Q: The target is a Roadblock/LAMTOR2 domain-containing protein from Nitrosopumilaceae, and the starting design is a 67-residue minibinder.

Target: MKDEIKVLSQIDKTSYVNLCKSILDLEQNIFFVGIINNHGRLVDFVKKQNKMTQSLESMDLDMICMQARLYMSMQSDHDENLGRFGHCITEREKTTMLTIPTIYGTVLVISSNEIDSKELIQKIFQVTDNSCFAQILNPC

Starting design: ETKEETRILLLQLRSGVQDALAEFQKKYSDAVNSANKDERYIRYFKKFIEFLKAFVEYAERKLKALE

How does the binder sit on the target?

A: All structures and binding changes here are computed, with none measured in the lab. Two binder helices lie against a largely helical patch. From helix 1, L13, V17 and F24 cover a strip formed by target D62, M63, M66, R69 and L70. Binder L9 and Q12 meet the target loop around N38, and E23 forms a salt bridge with target R41. From helix 2, F45, F48, F51, F55 and Y58 line up along target M63, M66, Q67, L70 and M74, while binder Y58 and K62 make polar contacts with target D77.

Q: Call the best design so far the reference. How do T6E and F24Y together rate as a change to it?

A: Beneficial, the predictions say. Both sit on helix 1, where position 6 has no steady target contact before or after. F24 rests against target D62 and M63, whereas Y24 rests against target M59 and M63 and hydrogen-bonds to the M59 backbone. The added hydroxyl may anchor the ring, though the two swaps' effects cannot be separated. Both carry forward.

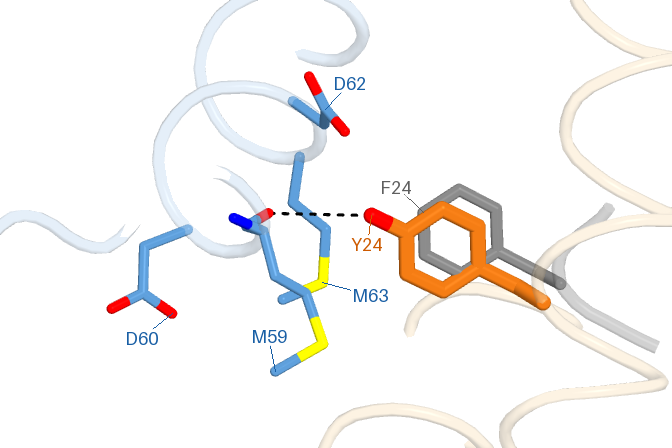
F24Y beside target M59, D60, D62 and M63, with the old side chain gray, the new one orange and target residues blue. Each close-up shows one of several predicted models, with close polar atoms joined by dashes; the discussion ignores those that don't recur across predictions.

Q: Which better describes the L13A variant, a stronger binder than the reference or a weaker one?

A: A weaker one, as modelled. On helix 1, L13 lies against target N38 and R69 and shares a backbone hydrogen bond with N38. Alanine only grazes that area, and binder L9 also loses contact with N38. Leucine's bulk probably helps seat the helix beside the target loop, so L13 stays.

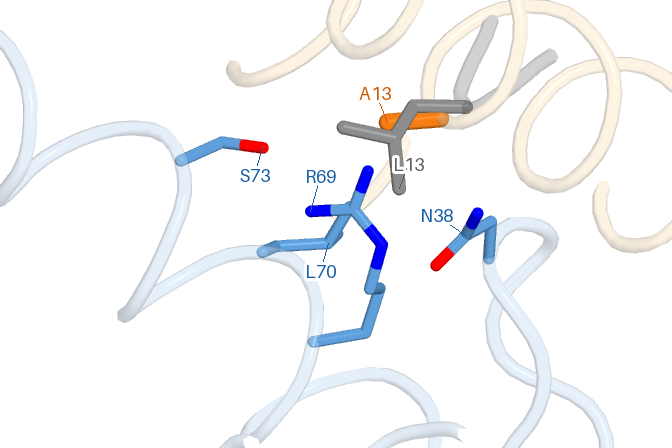
L13A with target N38, R69, L70 and S73.

Q: Is the V17I variant predicted to bind more strongly?

A: No, it is predicted to bind more weakly. V17, midway along helix 1, contacts target L70. Isoleucine is larger, yet only brushes target H39, M66 and L70, and binder L13, Y24 and F48 each lose a contact. The extra carbon may disturb the fit of the surrounding residues. Valine remains.

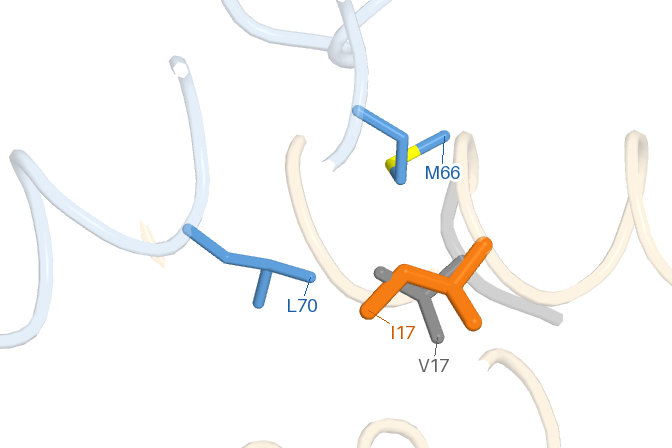
V17I with target M66 and L70.

Q: True or false: relative to the reference, D19W would favor binding.

A: False; it is expected to disfavor binding. Aspartate and tryptophan at this helix 1 position both hardly reach target R41, so the large ring finds little to cover. Binder L13 and V17 gain some packing, but the backbone bond between L13 and target N38 goes. Losing a negative charge near the arginine may also cost something. The swap is dropped.

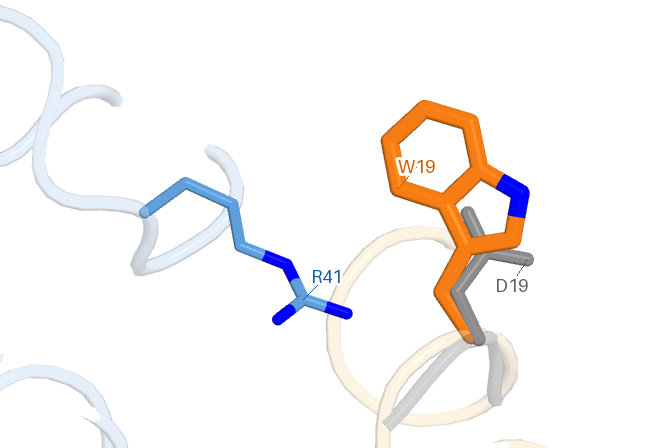
D19W with target R41.

Q: Tell me what Y44R does to affinity for the target.

A: It raises the predicted affinity. Y44 on helix 2 has no lasting target contact, while arginine forms a salt bridge with target D60. Binder Y41 also gains a hydrogen bond to that aspartate. A long, positive side chain appears well suited to this acidic edge of the site, and R44 joins the reference.

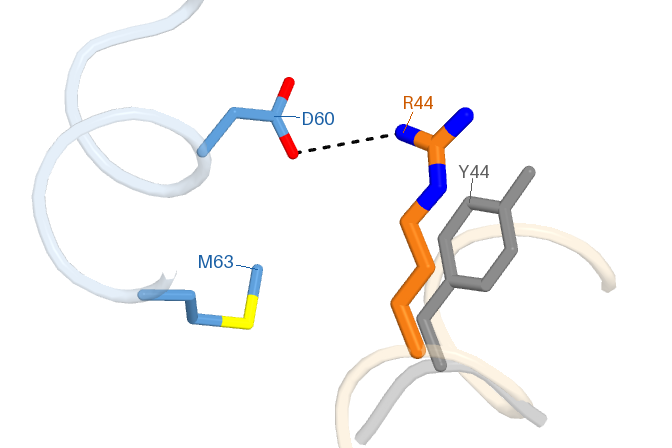
Y44R with target D60 and M63.

Q: Are L10F and Y24G together likely to strengthen binding?

A: No, they are predicted to weaken it greatly. In the reference, these helix 1 residues play different parts: L10 skims target S73, and Y24 leans on target M63. The variant cannot be placed reliably, so its contacts are unknown. Glycine removes the ring and tends to destabilize helices, but the bulkier F10 could contribute too. Neither is kept.

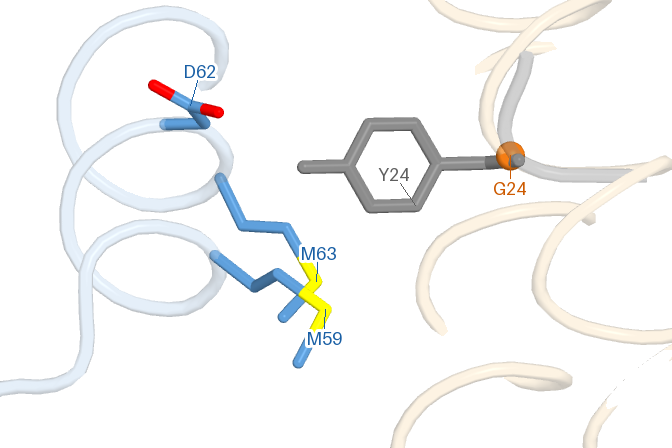
Y24G, laid onto the earlier design's pose, with target M59, D62 and M63.

Q: How does F55V rate as a change to binding?

A: Beneficial, by the prediction. F55 on helix 2 touches target L70 and M74, and valine keeps only L70. Elsewhere, binder V17 shifts from target L70 to M66, binder Y24 picks up target M59, and binder L9 gains a backbone hydrogen bond with target R69, although binder L13 lets go of target N38. The smaller side chain may let the helices settle differently. V55 carries forward.

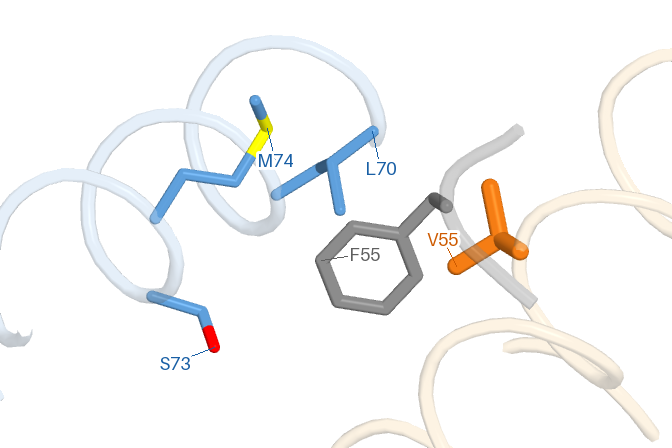
F55V with target L70, S73 and M74.

Q: Is a variant with R44K and F51W a stronger or a weaker binder than the reference?

A: A much weaker one, as computed. Both helix 2 positions keep their partners. Lysine, like arginine in the current reference, pairs with target E57 and D60 and touches M59, while tryptophan covers target M66, Q67 and L70 as phenylalanine does. Binder V17 and L52 do lose target M66, perhaps because the larger ring crowds that area. The contacts do not fully explain so large a drop or show which swap causes it, and both are dropped.

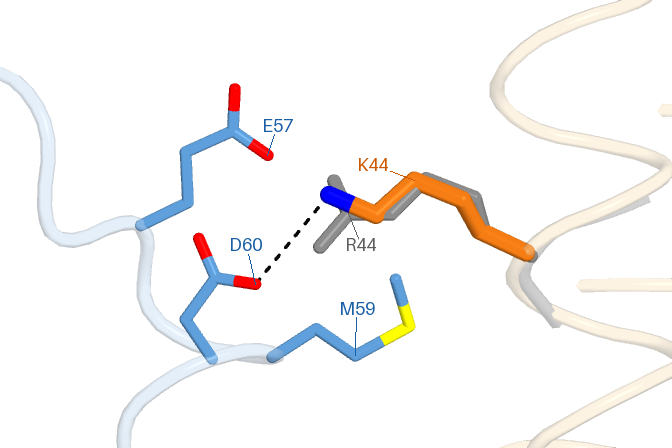
R44K with target E57, M59 and D60.

Q: Is the F48R variant predicted to bind more strongly?

A: No, its predicted binding is far weaker. F48 on helix 2 sits against target D62 and M63, and with arginine there the binder has no dependable placement. Despite the acidic residues nearby, this spot probably needs a hydrophobic ring and tolerates a partly buried charge poorly. F48 stays.

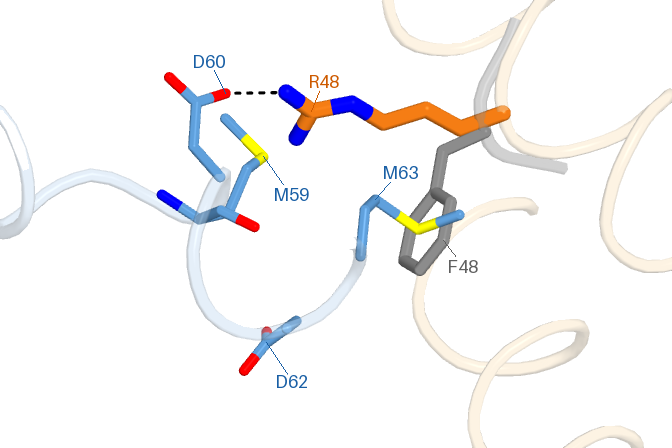
F48R with target M59, D60, D62 and M63.

Q: True or false: R44V would favor binding.

A: False; it is expected to disfavor binding heavily. Valine touches target M59 and M63 but cannot make arginine's salt bridges to target E57 and D60. Together with the gain from Y44R, this suggests that charge pairing is what makes position 44 valuable. The reference keeps arginine.

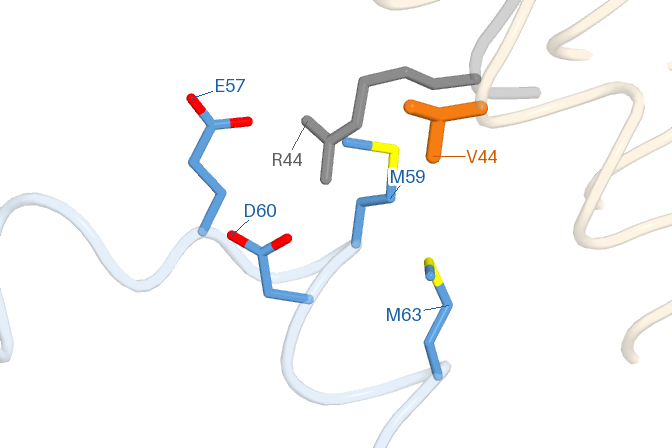
R44V with target E57, M59, D60 and M63.

Q: What does F45A do to affinity?

A: It raises the computed affinity. F45 on helix 2 presses against target M59, which alanine scarcely reaches. Binder Y41 takes up contact with that methionine, and binder E23 no longer sits close to the like charge of target D62. Removing the ring may give its neighbors room for a better arrangement. A45 enters the reference.

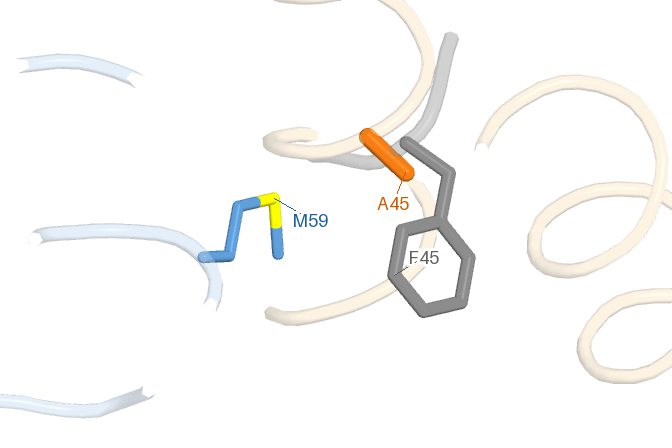
F45A with target M59.

Q: Is G16T likely to strengthen binding?

A: No, it is predicted to weaken it sharply. G16 on helix 1 lies just within reach of target H39, R41 and M66. The threonine variant yields no trustworthy arrangement of the complex. Glycine may allow a close approach that a branched side chain obstructs, and it stays.

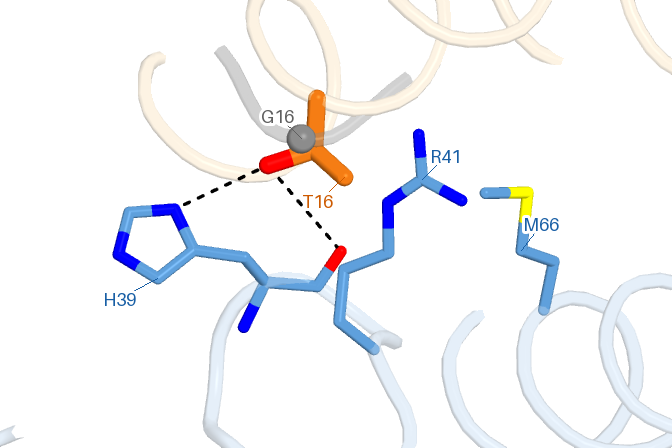
G16T with target H39, R41 and M66.

Q: Rate G16L combined with R40Y.

A: Very harmful, according to the prediction, and the binder's position is again too uncertain to read contacts from. Leucine adds bulk where glycine faces the target, while tyrosine removes the charge that R40, on helix 2, uses to pair with target E57. Crowding at position 16 would agree with the threonine result, but either swap could contribute. Neither carries forward.

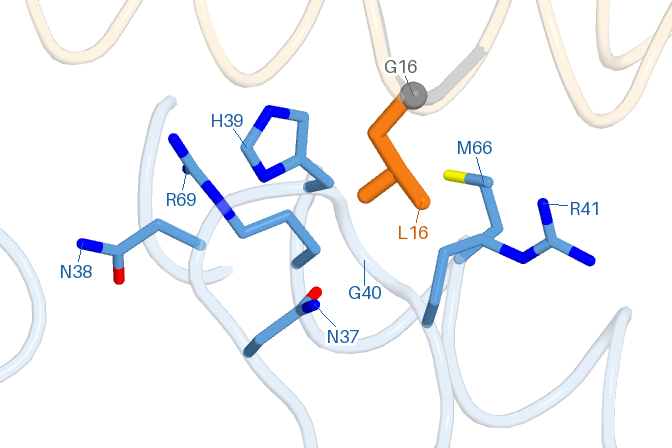
G16L, laid onto the earlier design's pose, with target N38, H39, R41, M66 and R69.

Q: Do E1P and A20L together make a stronger binder or a weaker one?

A: A stronger one, as modelled. A20 on helix 1 makes only glancing contact with target R41 and M66, whereas leucine reaches across to pack against target D62 and M66. At the binder's tip, E1 has no steady partner and proline just grazes target D79. Binder L52 loses target M66. Filling space beside that methionine is a plausible source of the gain, though no variant isolates it. Both swaps are kept.

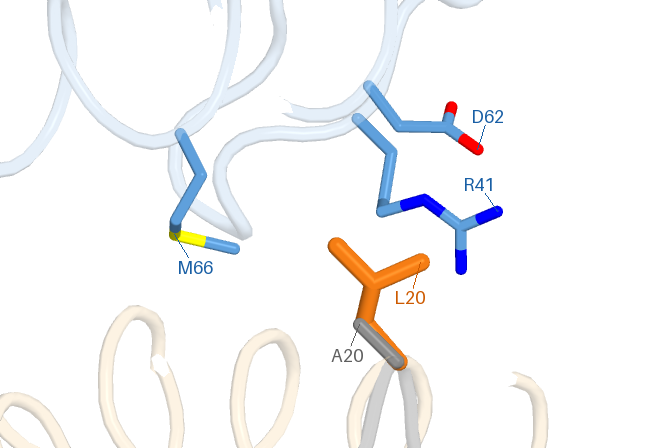
A20L with target R41, D62 and M66.

Q: Is the variant with V17I and F48N predicted to bind more strongly?

A: No, the prediction is for much weaker binding. Position 17 touches target M66 with either side chain. Asparagine at 48 keeps target M63 but loses D62, and farther along helix 2, F51 and Y58 lose target M66 and S73 respectively. Isoleucine at 17 and a polar replacement at 48 have each fared poorly alone, so both may contribute. The reference is unchanged.

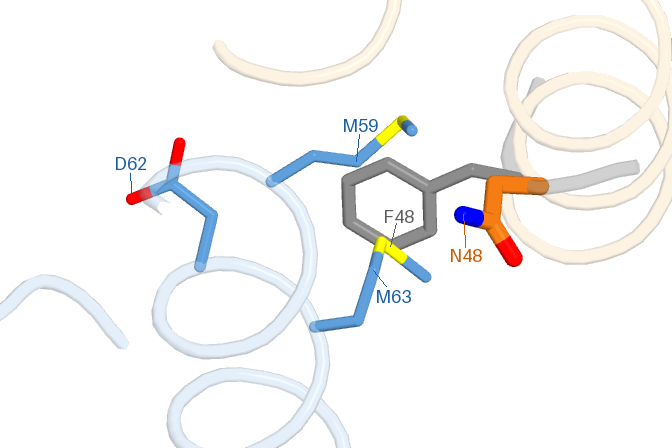
F48N with target M59, D62 and M63.

Q: True or false: Y58Q would favor binding.

A: False; it is computed to disfavor binding. Late in helix 2, Y58 spreads over target L70, S73 and M74 and hydrogen-bonds to S73. Glutamine makes only faint contact with target L70 and M74. The lost contacts may account for the drop in this particular background, and tyrosine stays.

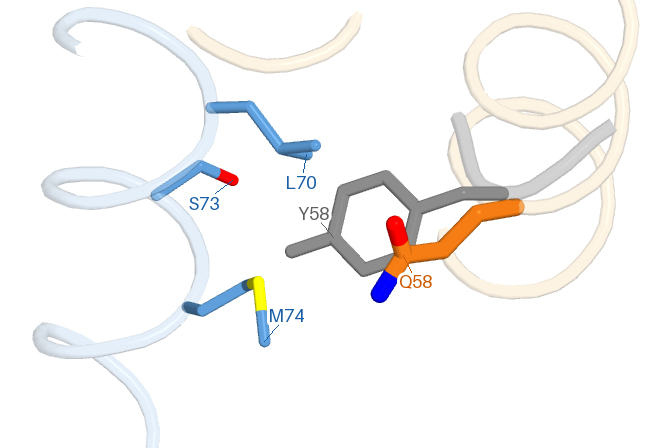
Y58Q with target L70, S73 and M74.

Q: Tell me what F51Y does to affinity.

A: It lowers the predicted affinity. F51 lies across target M66, Q67 and L70, and tyrosine holds the last two but loses M66. Its hydroxyl may be awkward to accommodate on this mostly hydrophobic surface. Phenylalanine remains.

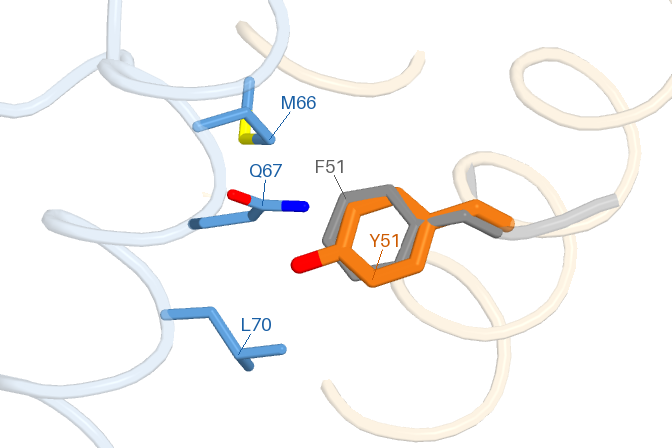
F51Y with target M66, Q67 and L70.

Q: Are V17A and Y58D together likely to strengthen binding?

A: No, they are predicted to be about neutral. Alanine keeps valine's contact with target M66. Aspartate gives up tyrosine's packing and hydrogen bond, only brushing target L70. The contacts do not explain why this is tolerated when Y58Q is not. Alanine might compensate, or the ring may matter less than Y58Q suggests. Neither swap is adopted.

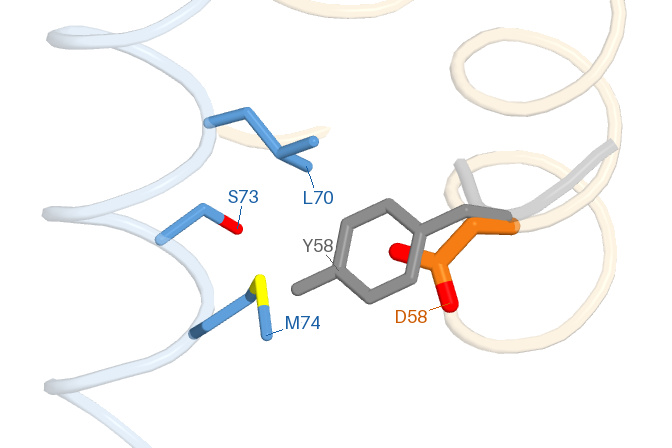
Y58D with target L70, S73 and M74.

Q: How does E5D rate?

A: Neutral, going by the prediction. Neither side chain holds a steady target contact from this early position on helix 1, and the charge is the same, which probably explains the lack of effect. E5 stays.

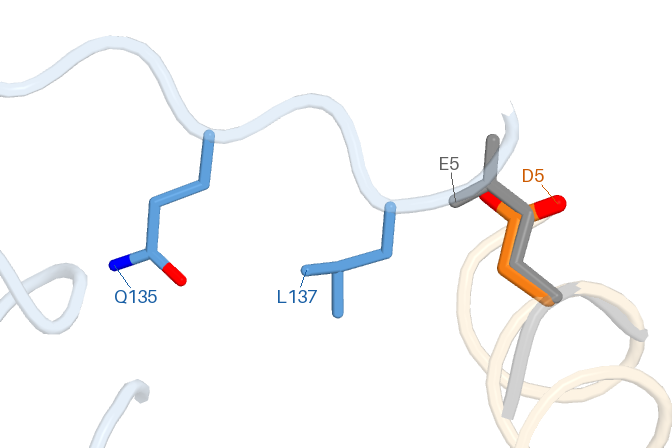
E5D with target Q135 and L137.

Q: Which design comes out best overall?

A: The one carrying E1P, T6E, A20L, F24Y, Y44R, F45A and F55V. It is predicted to bind far better than the start, and its interface is modelled with confidence.

Its sequence: PTKEEERILLLQLRSGVQDLLAEYQKKYSDAVNSANKDERYIRRAKKFIEFLKAVVEYAERKLKALE

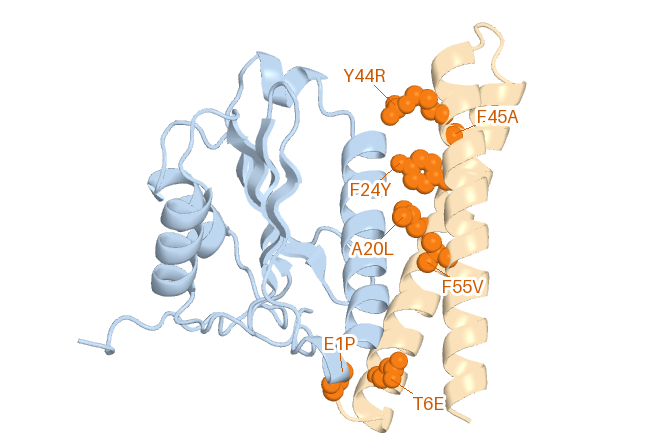
The whole final complex, with the target pale blue, the binder pale orange and side chains that differ from the start as orange spheres.

Q: What does this target want from a binder?

A: The predictions favor a closely fitted hydrophobic center over target M63, M66 and L70. The binder supplies it with phenylalanines at 48 and 51, leucine at 20, and valines at 17 and 55. Leucine at 13 lies against target R69, and glycine is preferred at 16, where there seems to be little room. Bigger is not always better, since alanine at 45 and valine at 55 each outperform phenylalanine.

Around that center, they favor matched polar partners. The clearest case is binder R44 facing target E57 and D60. The best design also pairs binder R40, E23 and K62 with target E57, R41 and D77 respectively, and hydrogen-bonds binder Q12, Y24 and Y58 to target N38, D62 and S73, though most of these are not examined singly and the evidence at 58 is mixed.

They argue against bulk at binder positions 16 and 19, isoleucine at 17, trimming L13, polar replacements at 48 or 51, and removing the positive charge at 44.